Researcher: The target is 6,7-dimethyl-8-ribityllumazine synthase from Actinomycetes: MAGSGIPTLQVEGAGVHVTIVASSWHEKVMGGLIAGAERACAKAGATFRTVRVPGSFELPLACKVACQTADAVVALGVVIRGGTPHFDYVCEGAAQGITQASLQTGKPIGFGVLTCDNEEQALDRAGLEGSREDKGFEAAQAALAMVGTLAELKA

The starting design is an 81-residue minibinder: SDEELEELLEKLREKMPDDVLYYAVAILLRQMLENGVSIEKIRRMVQRYRRGEISENQAFFAAQIVLLAAMERNEDDDDDD

Computed backbone of the complex, before any changes:
Amino acid sequence: MAGSGIPTLQVEGAGVHVTIVASSWHEKVMGGLIAGAERACAKAGATFRTVRVPGSFELPLACKVACQTADAVVALGVVIRGGTPHFDYVCEGAAQGITQASLQTGKPIGFGVLTCDNEEQALDRAGLEGSREDKGFEAAQAALAMVGTLAELKA
Amino acid sequence: SDEELEELLEKLREKMPDDVLYYAVAILLRQMLENGVSIEKIRRMVQRYRRGEISENQAFFAAQIVLLAAMERNEDDDDDD
């Protein structure tokens, strides 16, 4: 991993509640992403719950609703490229919907939605044994850090 | 300008592998320009990401903060009032 000397992000989440919204396709990949996000929440001392949606199309609405009751949300999913315009529409729709949900509610939504050419690449990024990356952990940790930042901006 | 922004978006995409997050950041950077954020400020943010100073989620959140601040200034200056 490039940047091995970069300091670890320190995140305190005592009193913070996180909702993790996870799609259901590619269950092994999703298991890794969810476990990573839950580890980041636990490490920060935050409470959390995980809810499932059928696919990436459902992430924006579910995240918007989750923002009503959580201090932070983590969006987890996997989109496998087919190289068609169909996949671009899926990605753009999810991106727009999640971004708008975050802006409209003022709640941070961490992004752990992988876009990969195949499942093998997604497994390598899902924080499983031997994985190069831990995107669920990274997304949750970033969202947790933002709770504090937004609180300071409102003060 | 629009041309300068498209150049910056291409540079961002070279280093941002997840299409969904790339599109989310691109949406925010376009809205920043539309809301009066200088192209120089946008350039600095893209370069921080490209140099590895911030993660992709941190870039996403930084863009959201800058956009929200710009939108609040424009709401206060809205001439529809």

How does it sit?

Modeller: Binder helix 2 lies along the target helix spanning C91 to T99 and reaches the strand bearing F111 and V113. Binder helix 4 also meets F111, along with the target's L103, A142 and M146. All structures and outcomes here are computed, with none measured experimentally. Each variant is compared with the reference, the best design up to that point.

Researcher: In the binder, P17 grazes target R81, T115 and R125, while A24 rests against target A95 and F111. What does P17I+A24G do?

Modeller: Predicted affinity falls sharply. I17 leans on R125, but G24 only brushes A95 and T99. Glycine probably leaves a gap and makes the helix less stable, though losing the proline could also matter.

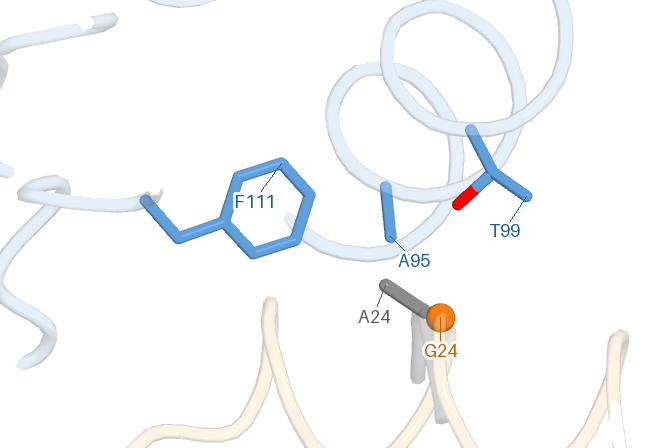
A24G beside target A95, T99 and F111, with the old side chain gray, the new one orange and target residues blue. Only one of the repeated predictions is pictured each time, with dashes for its possible hydrogen bonds; some don't hold up in repeat predictions, and the text doesn't count them.

Researcher: Next is D19M+Y23R. Binder D19 forms a salt bridge with target R81, sits near the like-charged D88 and touches C91 and T115. Binder Y23 lies against C91 and E92.

Modeller: The pair is predicted to strengthen binding and becomes the reference. M19 gives up the salt bridge but adds contact with F87, keeping a backbone hydrogen bond to T115. R23 forms salt bridges with D88 and E92. Removing a negative charge and adding a positive one plausibly suits this acidic patch, although neither substitution can be credited alone.

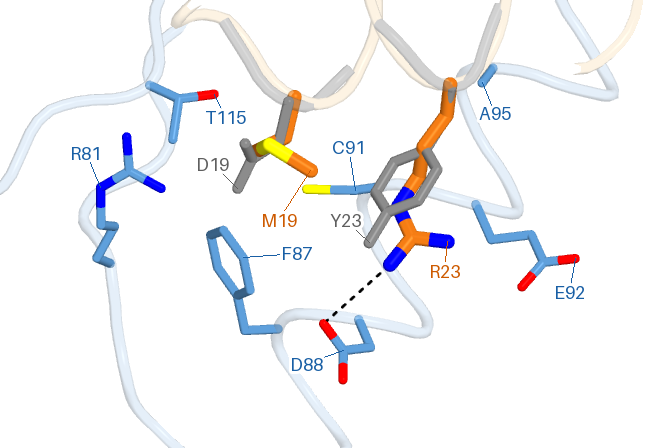
D19M+Y23R with target R81, F87, D88, C91, E92 and T115.

Researcher: What about L21Y+E53Q? Binder L21 touches target F111, and binder E53 has no lasting contact.

Modeller: It scores far below the reference. Y21 hydrogen-bonds to the F111 backbone and Q53 stays clear of the target, but binder D18 loses L114 and V20 loses A94. The larger ring may displace the start of helix 2.

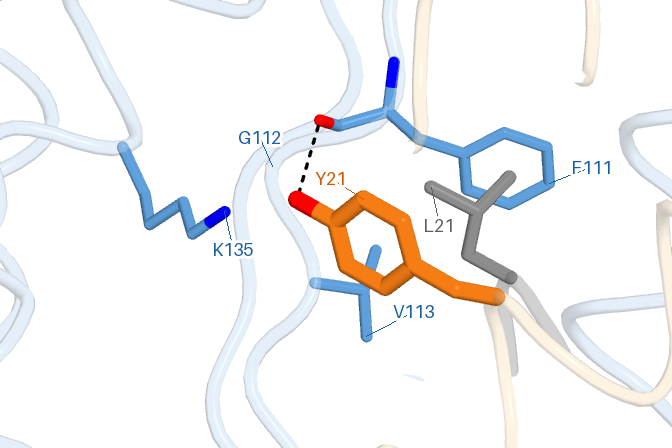
L21Y near target F111, G112, V113 and K135.

Researcher: Binder N57 hydrogen-bonds to the backbone of target F111 and touches both that residue and A142. How does N57L fare?

Modeller: Predicted affinity drops steeply, and the complex can no longer be placed reliably. Leucine is similar in size but cannot make that hydrogen bond, so it probably leaves a polar backbone group on the target without a partner.

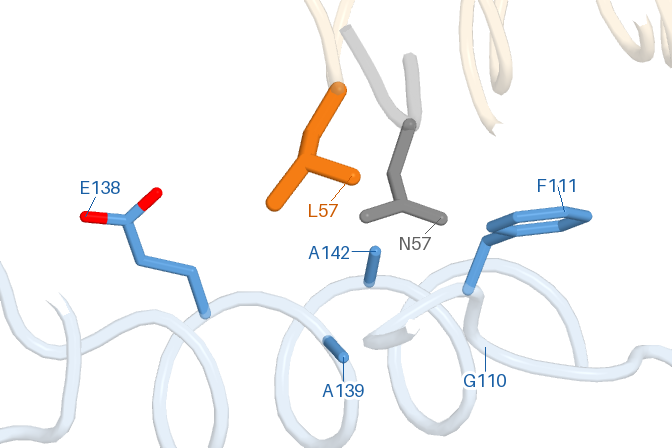
N57L among target G110, F111, E138 and A142.

Researcher: Take L28V+F61M. Binder L28 meets target T99, and binder F61 nestles among P108, I109, A142, A143 and M146.

Modeller: Predicted affinity is essentially unchanged, so the reference stays. V28 only skims T99, while M61 retains P108, A143 and M146. A flexible hydrophobic side chain seems an adequate stand-in for the ring.

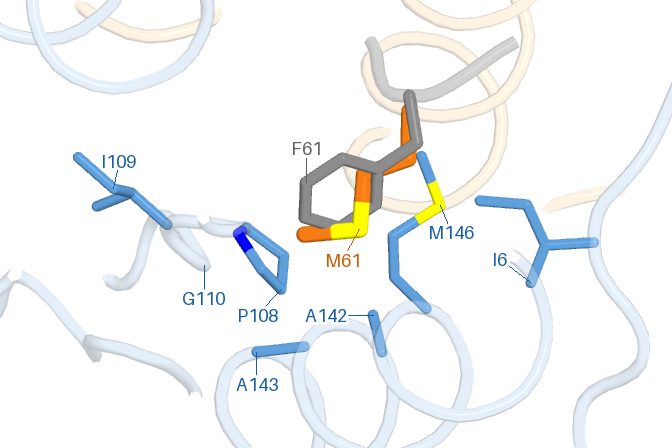
F61M with target P108, I109, A142, A143 and M146.

Researcher: And E53F+F61Y, changing the binder's unengaged E53 and that same ring between target P108 and M146?

Modeller: This is predicted to weaken binding greatly. F53 finds no steady partner. Y61 leaves P108, I109, A142 and A143, instead touching A145, M146 and T149 and hydrogen-bonding to T149. Binder N57 also loses its packing against F111. The hydroxyl may fit poorly in the nonpolar pocket, pushing the ring out.

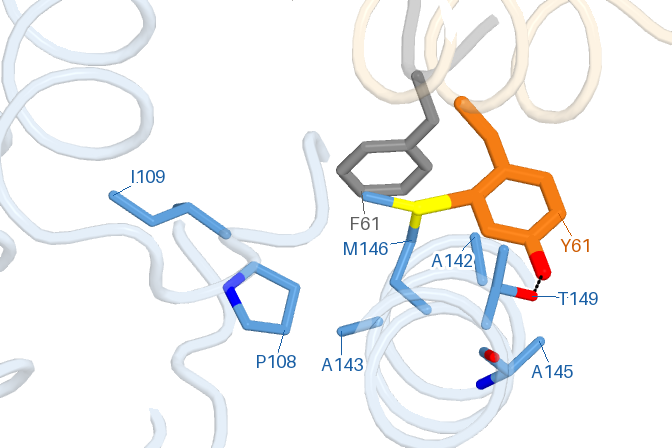
F61Y with target P108, A142, A145, M146 and T149.

Researcher: Binder P17 lightly touches target T115 and R125, and L28 sits on T99. What happens with P17K+L28M?

Modeller: It scores about level with the reference and is not kept. K17 gains a salt bridge to E133 but lies against the like-charged R125. M28 extends to L103, and binder D18 pairs with K135, while A24 loses A95. The gains and costs may cancel.

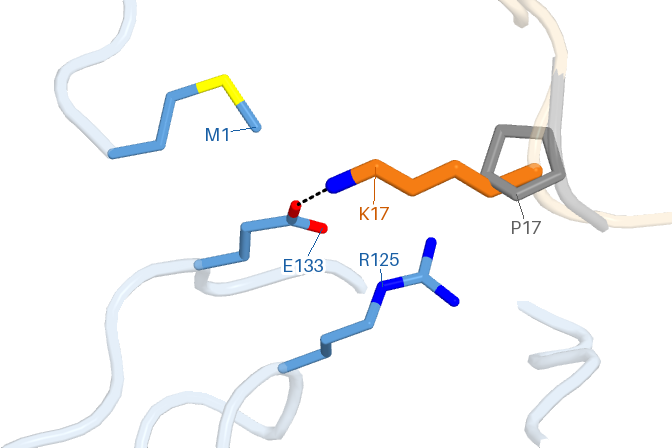
P17K near target R125 and E133.

Researcher: Binder V20 is surrounded by target C91, A94, A95, F111 and V113. How does V20F do?

Modeller: Predicted affinity falls a long way. F20 reaches V79 but loses A95, as does binder I27. The hollow seems sized for valine, and a ring probably levers helix 2 away from its seat.

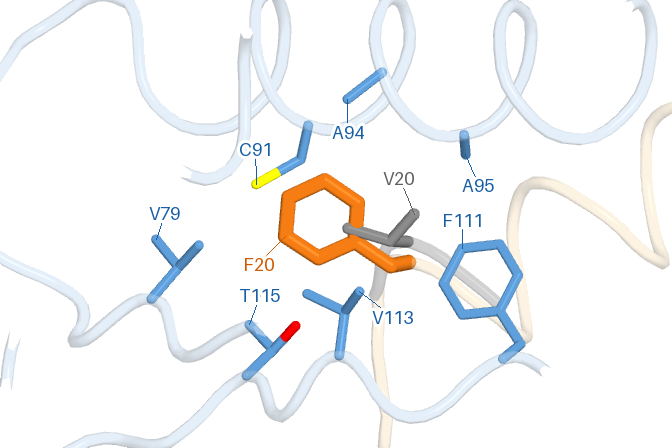
V20F among target V79, C91, A94, A95, F111 and V113.

Researcher: What does A24L do, where the binder's alanine meets target A95 and F111?

Modeller: It scores far below the reference, with no dependable placement on the target. The two helices probably approach too closely here to admit leucine.

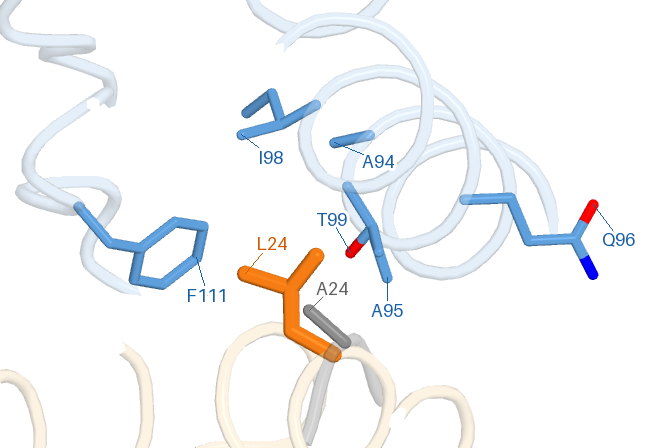
A24L facing target A95, I98, T99 and F111.

Researcher: Consider G52Y+F61E. Binder G52 is in a loop with no persistent target contact, and F61 occupies the pocket lined by target P108, I109, A142, A143 and M146.

Modeller: The pair is predicted to weaken binding severely, and the binding arrangement becomes uncertain. Burying a charge in that pocket is a likely cost, but replacing the glycine could also strain the loop.

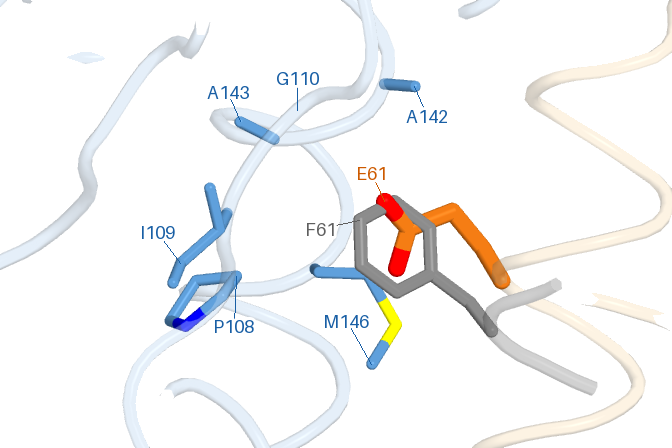
F61E with target P108, I109, A142, A143 and M146.

Researcher: Binder F60 lies against target T99 and F111. What about F60Y?

Modeller: Predicted affinity rises, and this becomes the reference. Y60 keeps both contacts and adds a hydrogen bond to T99. The hydroxyl appears to find a partner without moving the ring from its place.

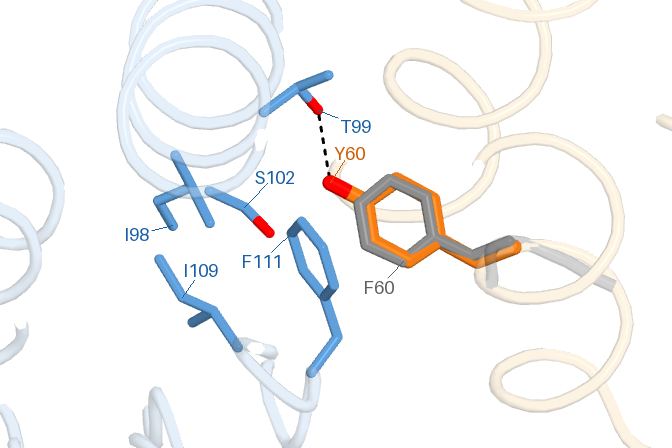
F60Y beside target T99, S102 and F111.

Researcher: Next is L21I+Q64E. Binder L21 touches target F111, while Q64 hydrogen-bonds to S102 and rests on L103.

Modeller: This variant scores above the reference and replaces it. I21 and E64 keep the same partners, and binder S55 and N57 actually lose their hydrogen bonds to target E138. The contacts do not explain the gain or show which substitution supplies it.

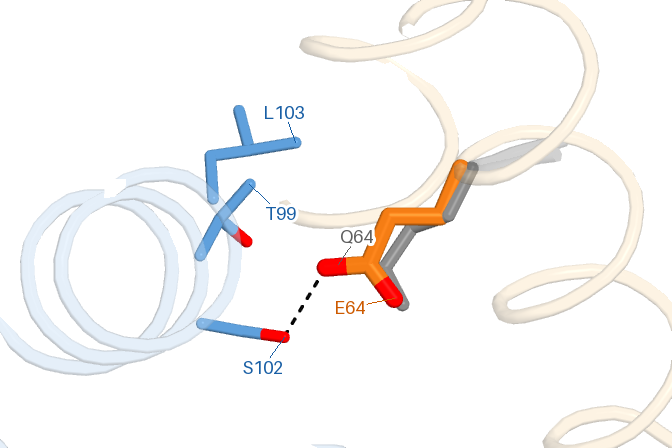
Q64E with target T99, S102 and L103.

Researcher: How does A24Q fare, in the spot where the binder's alanine faces target A95 and F111?

Modeller: Predicted affinity falls heavily. Q24 keeps those contacts and hydrogen-bonds to T99, but binder Y60 loses its own bond to T99. Binder M19 also loses C91, and V20 loses V113. As with leucine, the extra bulk probably disturbs the close fit.

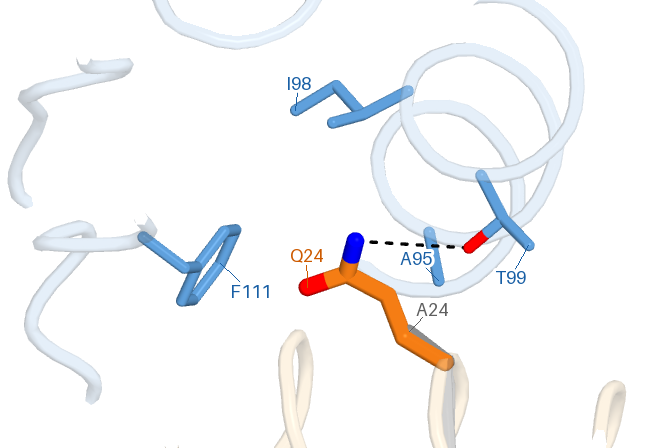
Caption: A24Q among target A95, I98, T99 and F111.

Researcher: Binder I27 contacts target A95 and Q96, and E53 now grazes I6. What does I27V+E53P do?

Modeller: It is predicted to weaken binding, so the reference stands. V27 keeps only Q96, P53 brushes P7, and binder M19 loses F87. The shorter side chain may cover the target helix less well, though the proline could contribute by reshaping its loop.

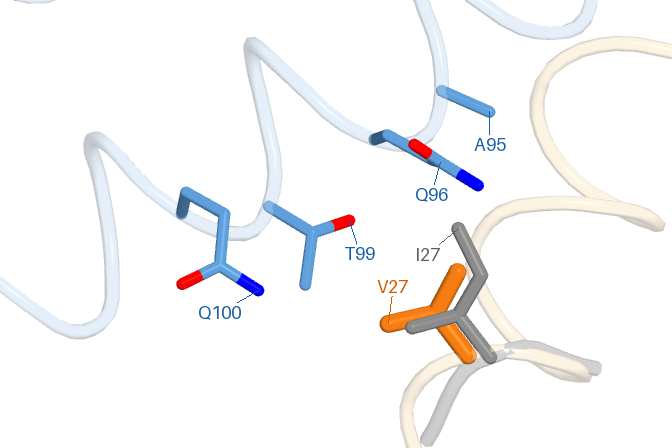
I27V near target A95, Q96 and T99.

Researcher: And V20F+I21W? Binder V20 fills the hollow formed by target C91, A94, A95, F111 and V113, with I21 alongside on F111.

Modeller: That scores well below the reference, a large drop. F20 reaches V79 and T115 but leaves F111, which W21 still touches. Binder D18 loses L114 and its bond to the T115 backbone, and M19 loses F87. Crowding is the likely cause, and since V20F alone was costly, the tryptophan's share is unclear.

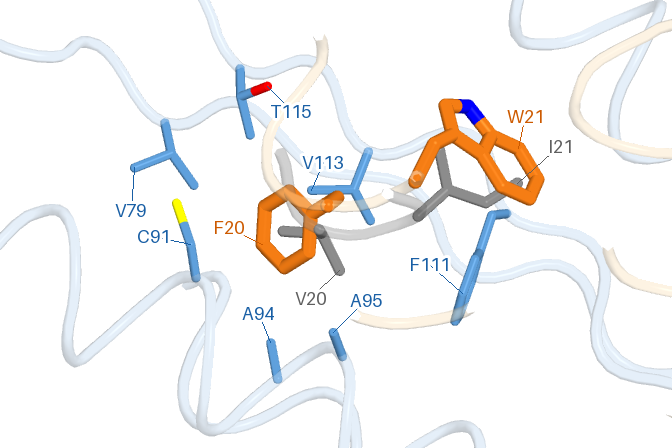
V20F+I21W with target V79, C91, A94, F111, V113 and T115.

Researcher: Binder E56 forms a salt bridge with target K135, and N57 holds the F111 backbone next to A142. What happens with E56N+N57F?

Modeller: Predicted affinity plunges, and no trustworthy complex emerges. Neither new side chain can reproduce the old polar interaction. Together with N57L, this suggests that hydrophobic bulk cannot replace the backbone hydrogen bond. The value of the salt bridge is not isolated.

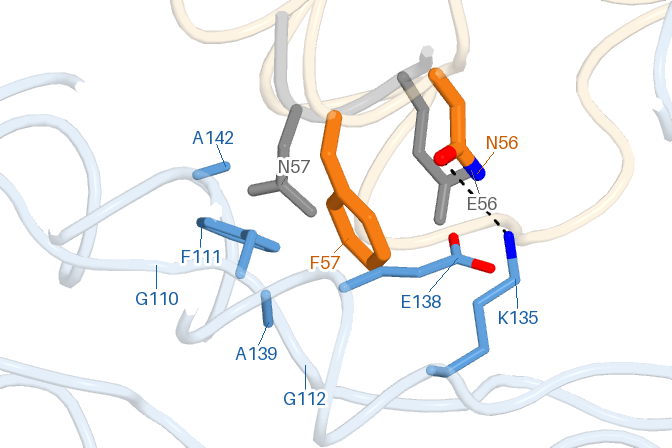
E56N+N57F near target F111, K135, E138 and A142.

Researcher: Binder S55 makes only glancing contact with target I6. How does S55F do?

Modeller: Predicted affinity falls. F55 settles against I6, P7 and E138, yet binder D18 loses L114 and M19 loses F87. The added contact at the edge may shift the binder at the expense of its fit elsewhere.

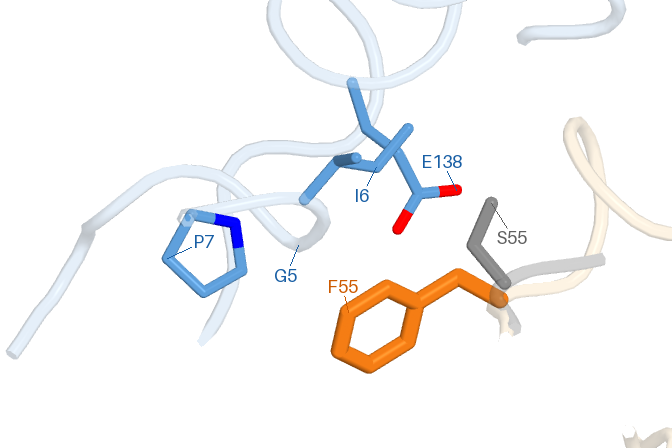
S55F beside target I6, P7 and E138.

Researcher: What about R13V+I21V? Binder R13, in helix 1, has no regular target partner, and I21 touches F111.

Modeller: The pair is predicted to weaken binding substantially. V13 stays off the target and V21 still meets F111. Binder D18 loses L114 and now bonds to T115 through its backbone, while M19 loses F87. Valine may be too short to brace this region, or losing R13 may affect the binder's own fold.

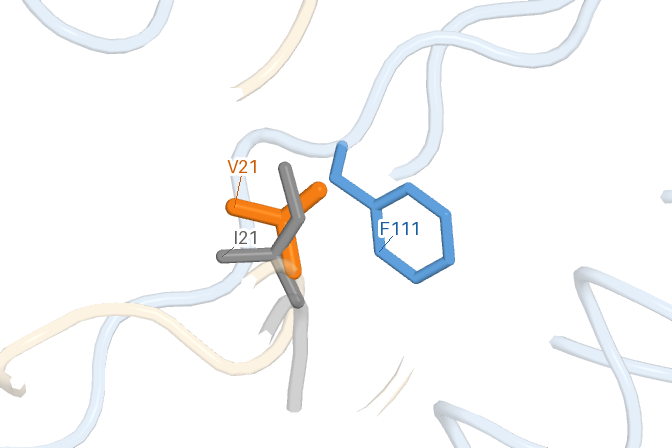
I21V against target F111.

Researcher: Take Q58W+E64I. Binder Q58 skims target I6 and L9, while E64 hydrogen-bonds to S102 and touches L103.

Modeller: It scores far below the reference. W58 lies against A145 and M146, and I64 keeps L103 but cannot bond to S102. That lost bond, the tryptophan's bulk, or both could be responsible.

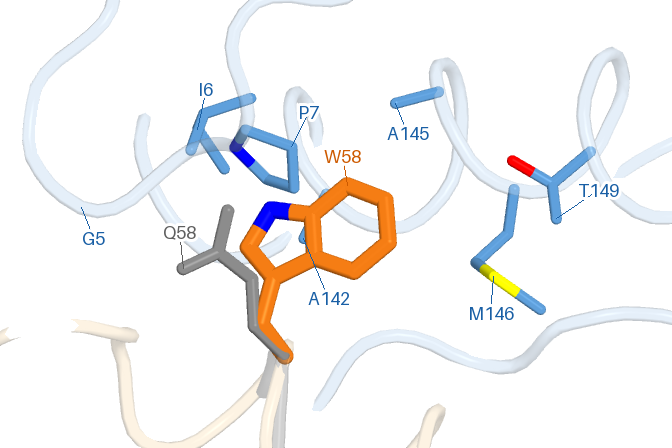
Q58W with target I6, A145, M146 and T149.

Researcher: Which design comes out best overall?

Modeller: The one carrying D19M+L21I+Y23R+F60Y+Q64E. Its predicted affinity is far above that of the start, and its interface is modelled with confidence, although real binding remains unknown.

Its sequence is: SDEELEELLEKLREKMPDMVIYRAVAILLRQMLENGVSIEKIRRMVQRYRRGEISENQAYFAAEIVLLAAMERNEDDDDDD

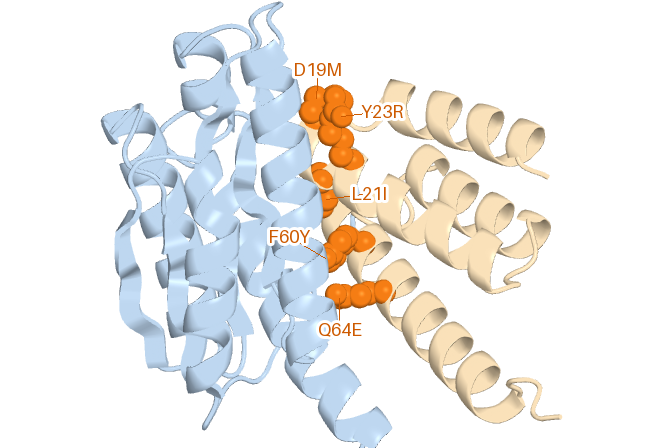
The whole final complex, with the target pale blue, the binder pale orange and the side chains that differ from the start as orange spheres.

Researcher: What does this target want from a binder?

Modeller: The predictions favor a closely fitted hydrophobic core around target F111 and A95. On binder helix 2, that means valine at 20 and alanine at 24, with isoleucine or leucine at 21 and isoleucine at 27. Methionine at 19 together with arginine at 23 suits the patch around target F87, D88 and E92.

On helix 4, they favor asparagine at 57 to bond with the target's F111 backbone, and tyrosine at 60 to reach T99. Position 61 suits a nonpolar side chain, either phenylalanine or, apparently, methionine. At 64, the favored design has glutamate bonding to target S102.

The predictions argue against extra bulk at binder positions 20 and 24, hydrophobic replacements at 57 and a large ring at 55. Less certainly, since those substitutions came in pairs, they disfavor glycine at 24, aromatics or valine at 21, and a hydroxyl or charge at 61. New contacts seem to help only when the existing core stays seated.